The target is a DNA-binding protein of the MmcQ/YjbR family from Xanthomonadaceae, possibly a single domain of it. Its site for this nanobody is made mostly of loops and strands, with a helical edge.

Target sequence: MPARPKVDEKTLRGWMEGWPGVGTDVKWGNDLCFLVAGKMFCVHCLDGAGKGSLSFKVEDARFLELTDRPGFVPAPYLARAHWVKLDDPSALARAELQALLRRAYELILARLPKKTQRELAG

Starting nanobody: QVQLQESGGGLVQAGGSLRLSCAASAARFEFYIVGWYRQAPGKERAAAAAAGGDGNTWAADSVKGRFTISRDNAKNTVYLQMNSLKPEDTAVYYCAAYDVRELGRDYWGQGTQVTVSS

Numbering is sequential along each chain and follows no antibody scheme. At the outset, the nanobody's CDR1 lay against the target's Trp28, Tyr77 and Arg80, and CDR2 met Pro76, Tyr77 and Arg80. CDR3 reached the strand residues Lys39, Met40 and Trp83, along with Leu78 and Ala81 in a loop and Arg111 in a helix. Each mutant was compared with the template, the best design up to that point. All structures and effects on binding were computed, and only experiments could confirm them.

The first mutant combined V100W and E102W in CDR3 and was predicted to be severely damaging. Val100 had rested on the target's Leu78 and Ala81, while the backbone of Glu102 hydrogen-bonded to the target's Lys39. No reliable complex emerged with the tryptophans. Their bulk may have crowded the loop, though neither could be blamed individually.

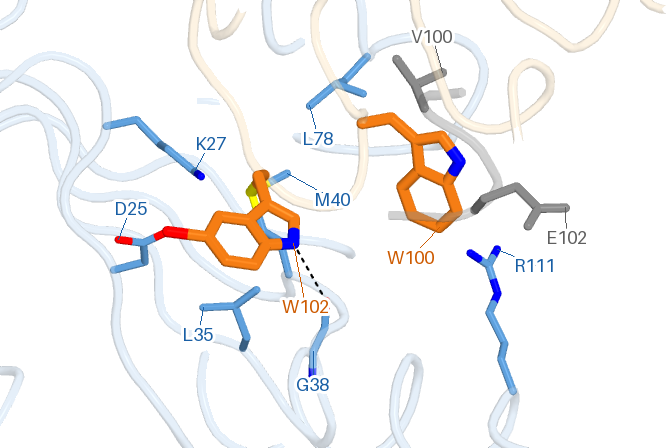
V100W and E102W near the target's Lys27, Met40, Leu78 and Arg111, with old side chains gray, new ones orange and target residues blue. Dashes in these pictures mark polar contacts in a single prediction; the text goes by what most predictions agree on, which may be fewer bonds.

D54Q with T57I, both in CDR2, was predicted to impair binding. The target's Tyr77 had been hydrogen-bonded through its backbone to Asp54, and also to the backbone of Thr57. The mutant's placement was uncertain, but a longer, neutral glutamine could have missed the short aspartate's bond.

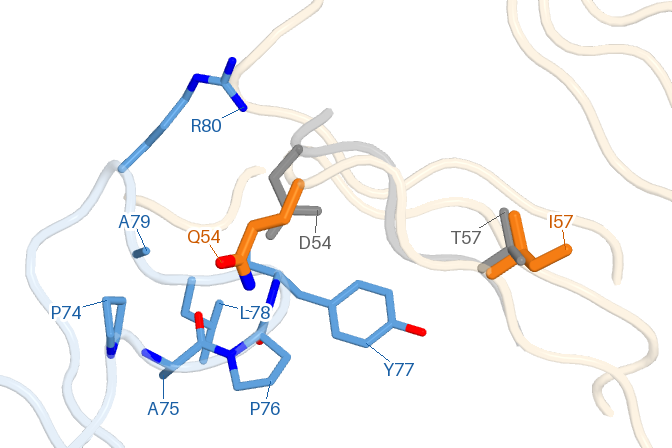
D54Q and T57I overlaid on the template's pose, beside target residues Pro74 to Arg80.

Predicted affinity fell with E30Y in CDR1 and N56Y in CDR2. Glu30 had lain against the target's Arg80, and Asn56 against its Pro76 and Tyr77. The mutant had no dependable pose. Losing an acid beside arginine or adding bulk beside the target loop might each have been costly.

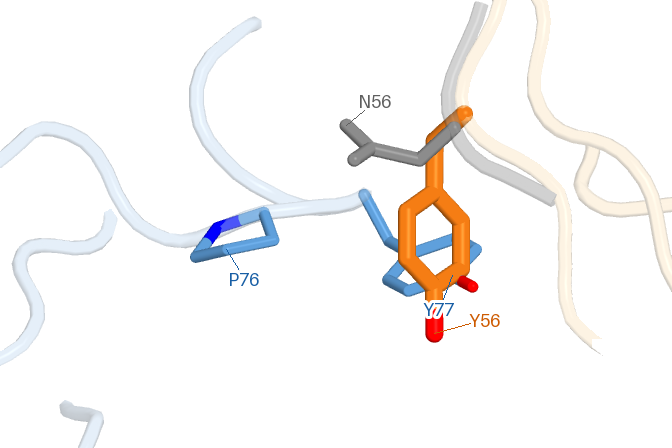
N56Y overlaid on the template's pose, with the target's Pro76 and Tyr77.

I33M in CDR1 was predicted to be damaging. Ile33 had touched the rings of the target's Trp28 and Tyr77, whereas the methionine variant could not be placed with confidence. Both side chains are hydrophobic, so the branched, more rigid shape of isoleucine probably mattered.

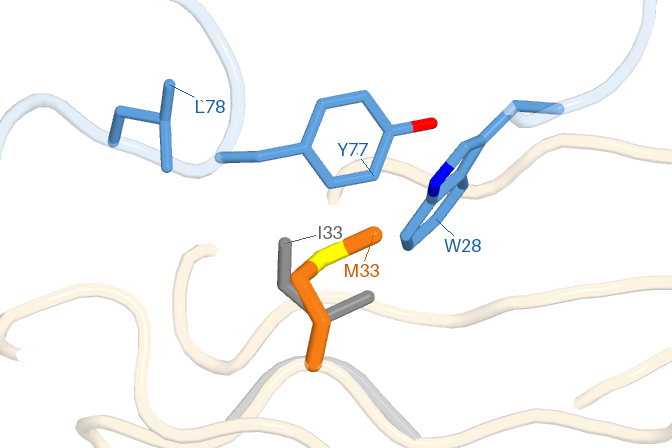
I33M overlaid on the template's pose, with the target's Trp28, Tyr77 and Leu78.

With D54Y alone, predicted affinity fell steeply and the binding mode became uncertain. A long aromatic side chain is unlikely to reproduce the hydrogen bond from Asp54 to the backbone of the target's Tyr77, which suggested a need for a compact polar group here.

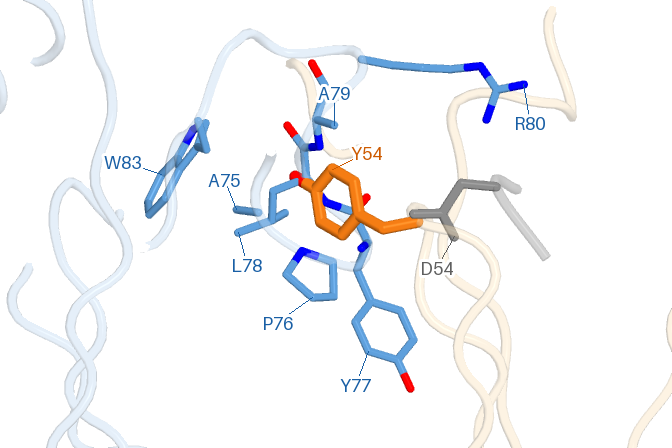
D54Y overlaid on the template's pose, near the target's Pro76, Tyr77 and Arg80.

G52P in CDR2 was predicted to impair binding. Gly52 had only grazed the target's Tyr77, and the mutant gave no trustworthy pose, so contacts explained little. Proline restricts the backbone and may have distorted the loop that presents Asp54.

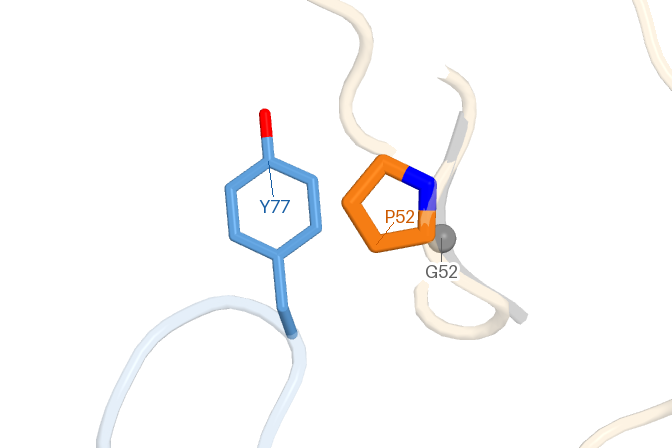
G52P overlaid on the template's pose, next to the target's Tyr77.

N56A was predicted to be tolerated, with essentially no change. Alanine sat against the target's Pro76 and Tyr77 just as asparagine had, so the amide appeared dispensable. With no gain to carry forward, the starting design remained the template.

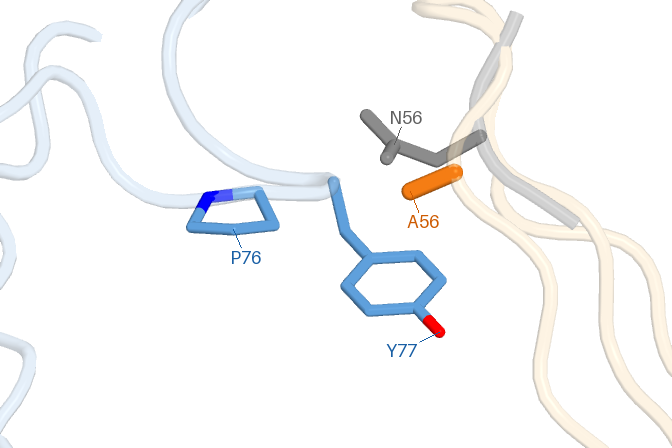
N56A beside the target's Pro76 and Tyr77.

Shortening a CDR3 side chain through L103V was predicted to be damaging. Leu103 had formed a backbone-to-backbone hydrogen bond with the target's Met40 and leaned on its Trp83. The mutant's pose was unreliable. Valine can make the same backbone bond in principle, but it may have been too short to reach the tryptophan.

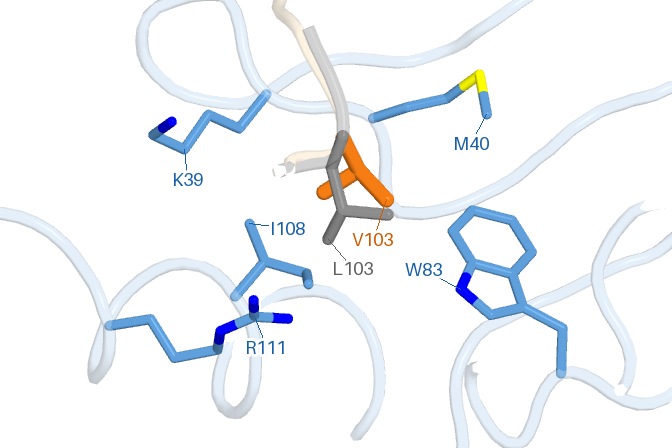
L103V with the target's Lys39, Met40, Trp83, Ile108 and Arg111.

F31Y in CDR1 together with V100I in CDR3 was predicted to improve binding, and this mutant became the template. Tyr31 kept phenylalanine's contact with the target's Arg80, and Ile100 kept valine's with Leu78 and Ala81. Elsewhere, the nanobody's Asp106 gained a salt bridge to the target's Lys27. Isoleucine's extra carbon may have filled the hydrophobic patch better, but this comparison could not separate the mutations.

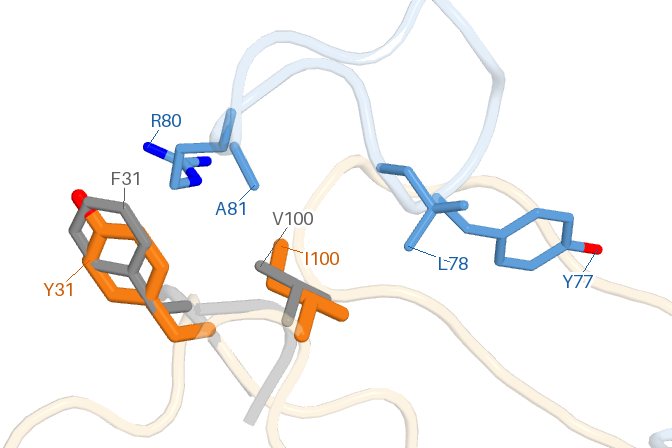
V100I and F31Y with the target's Tyr77, Leu78, Arg80 and Ala81.

Predicted affinity rose with R28I in CDR1 and N56S in CDR2, and both were carried forward. The nanobody's residue 28 made no lasting contact in either form, while Ser56 retained the target's Tyr77 but released Pro76. Asp54 now packed against the target's Tyr77 and Leu103 against its Leu78, whereas Glu30, Tyr98 and Glu102 lost their respective contacts with the target's Arg80, Met40 and Lys39. This mixed exchange did not clearly explain the gain.

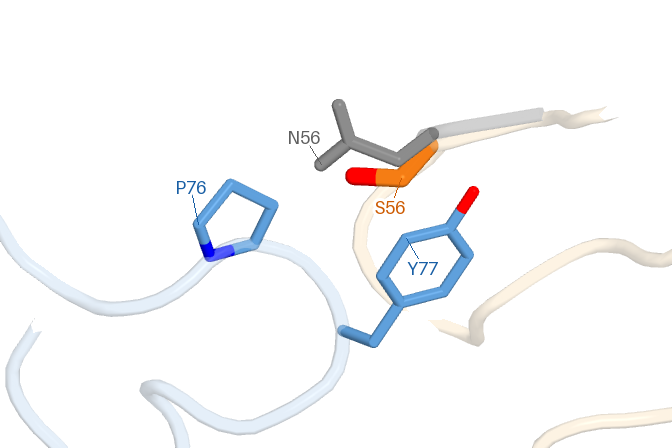
N56S next to the target's Pro76 and Tyr77.

D106F in CDR3 was predicted to impair binding severely. In this template Asp106 no longer held a persistent contact with the target, and the phenylalanine variant had no well-defined pose. The contacts therefore offered no explanation for so large a loss.

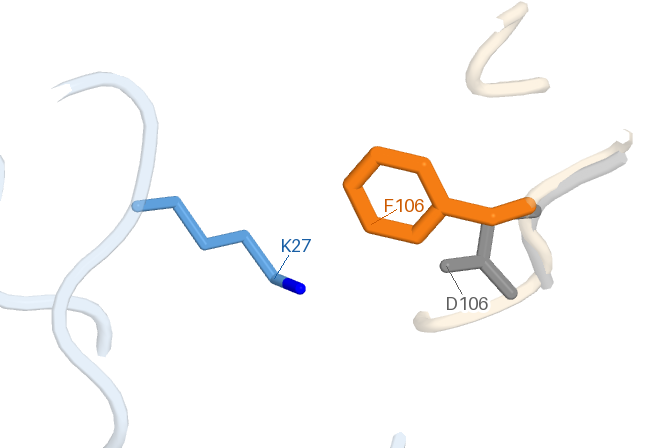
D106F overlaid on the template's pose, near the target's Lys27.

The reversion I100V was predicted to be highly damaging. Ile100 had covered the target's Leu78 and Ala81, and with valine the complex became uncertain. Valine had reached the same residues in the starting design, so the extra carbon mattered at least in this background, plausibly through closer packing.

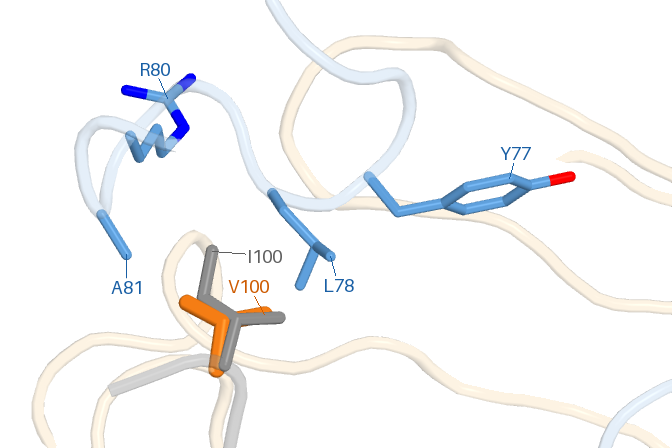
I100V with the target's Tyr77, Leu78, Arg80 and Ala81.

Combining Y98H and L103R in CDR3 made predicted affinity fall sharply. Here Tyr98 had rested on the target's Trp28, and Leu103 on its Met40, Leu78 and Trp83 while keeping the backbone bond to Met40. No credible pose remained. Arginine would seem ill suited to that hydrophobic cluster, although the smaller, more polar histidine may also have contributed.

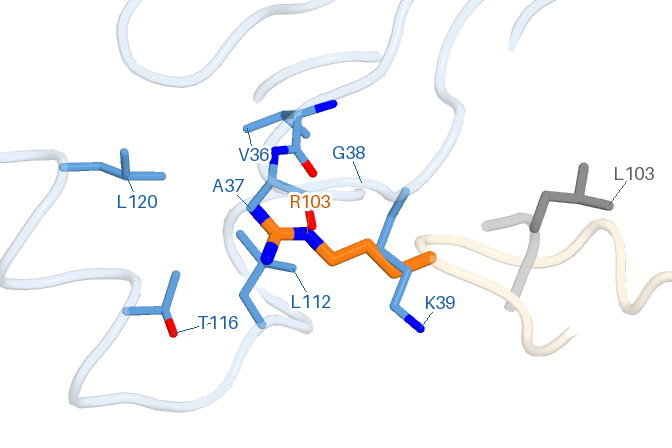
L103R overlaid on the template's pose, near the target's Val36, Ala37, Gly38, Lys39 and Leu112.

R105E in CDR3 was predicted to be advantageous and gave the next template. Arg105 had brushed the target's Lys39, and Glu105 made no lasting contact. The nanobody's Glu30, Trp58 and Tyr98 gained contacts with the target's Arg80, Gly29 and Lys27 respectively, while the packing of Asp54 on Tyr77 and of Leu103 on Leu78 lapsed. Since the site is rich in lysine and arginine, the charge reversal probably eased repulsion without needing a salt bridge of its own.

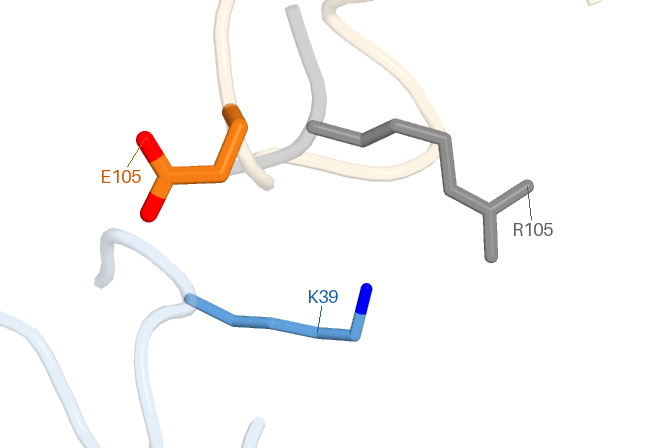
R105E near the target's Lys39.

Y31L was predicted to impair binding, although leucine still touched the target's Arg80. Asp54, Ile100 and Leu103 picked up contacts with the target's Tyr77, Arg80 and Leu78, but Ile33, Trp58 and Tyr98 lost theirs with its Trp28, Gly29 and Lys27. An aromatic face can make a cation–π interaction with arginine, which leucine cannot, and this may explain the preference for a ring.

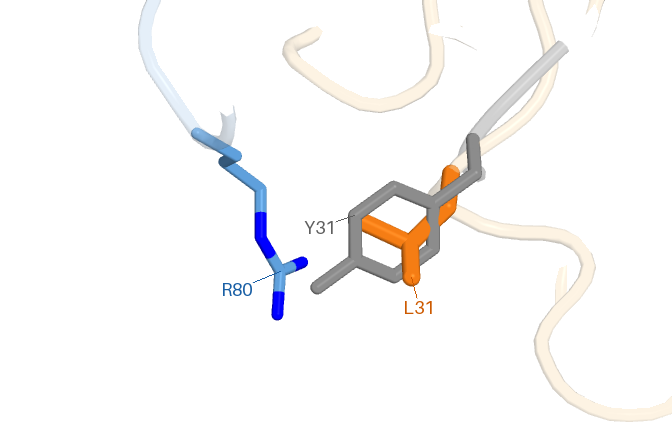
Y31L against the target's Arg80.

D106F, now made in the template carrying Glu105, was predicted to improve binding and was kept. Asp106 had been salt-bridged to the target's Lys27 again, and Phe106 instead packed against both Lys27 and Trp28. The framework residue Tyr37 gained a hydrogen bond to the backbone of the target's Trp28, while Trp58 left its Gly29. A phenyl ring suits both a lysine's aliphatic stem and a neighboring indole. Only R105E distinguished this background from the one where D106F had been damaging, so Glu105 may have positioned the loop or preserved the negative charge needed nearby.

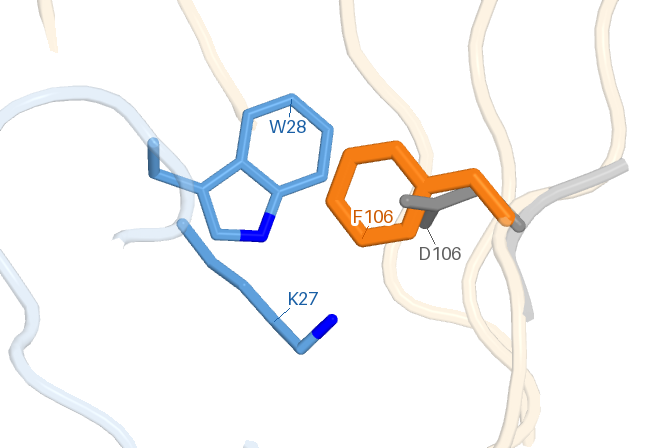
D106F with the target's Lys27 and Trp28.

W58Y at the end of CDR2, paired with E102L in CDR3, was predicted to be severely damaging. Trp58 had been lying against the target's Trp28, and the backbone of Glu102 was again bonded to its Lys39. The mutant could not be placed reliably. Either the smaller ring or the loss of an acid near lysine could have been responsible.

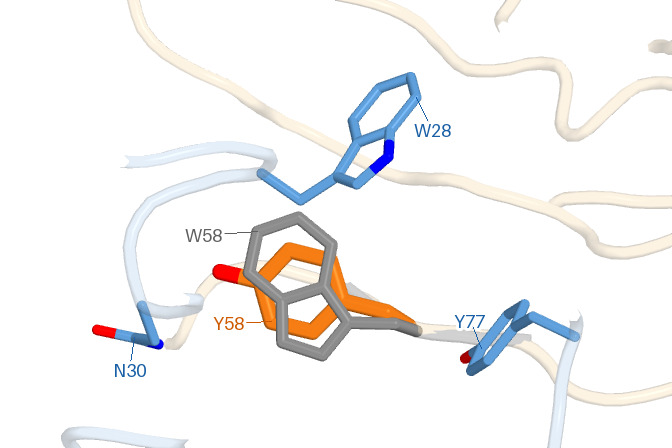
W58Y overlaid on the template's pose, with the target's Trp28, Asn30 and Tyr77.

Predicted affinity fell heavily with D54N and F106Y, and the pose was again in doubt. Asp54 had bonded to the backbone of the target's Tyr77, and Phe106 had covered its Lys27 and Trp28. Both mutations were conservative and their effects could not be separated, but the aspartate's charge may have mattered, or the added hydroxyl may have lacked room.

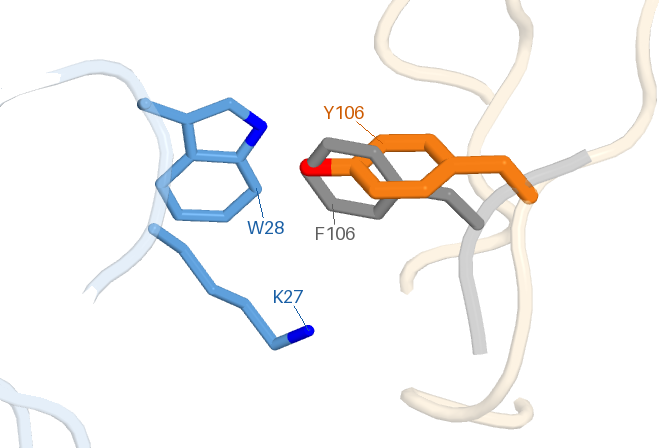
F106Y with the target's Lys27 and Trp28.

The best design overall carried R28I, F31Y, N56S, V100I, R105E and D106F. It had a confidently modelled interface and was predicted to bind far better than the starting nanobody.

Final nanobody: QVQLQESGGGLVQAGGSLRLSCAASAAIFEYYIVGWYRQAPGKERAAAAAAGGDGSTWAADSVKGRFTISRDNAKNTVYLQMNSLKPEDTAVYYCAAYDIRELGEFYWGQGTQVTVSS

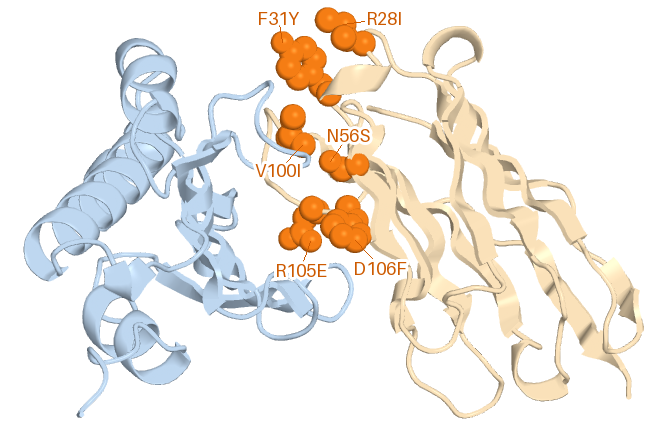
The whole final complex, with the target pale blue, the nanobody pale orange and side chains that differ from the start as orange spheres.

For this target, the predictions favored a hydrophobic CDR3 anchored by backbone hydrogen bonds to the target's Lys39, Met40 and Arg111. They preferred isoleucine at nanobody position 100 over the target's Leu78 and Ala81, and leucine at 103 against its Met40 and Trp83. The target's Trp28 was surrounded by the nanobody's Ile33, Tyr37, Ala47, Trp58 and Phe106, with Tyr98 beside the target's Lys27 and Met40. Phenylalanine at 106 was favored only once position 105 was glutamate.

Along the target's Tyr77 and Arg80 loop, the preferred nanobody residues were an aromatic at 31, a branched isoleucine at 33, glycine at 52, aspartate at 54 and a small side chain at 56. The predictions argued against shortening 100 or 103, placing proline at 52 or tyrosine at 54, and keeping arginine at 105 near this basic surface. More tentatively, since these changes came in pairs, they discouraged very bulky groups at 56, 100 and 102, a positive charge at 103, and removing the acids at 30 and 102.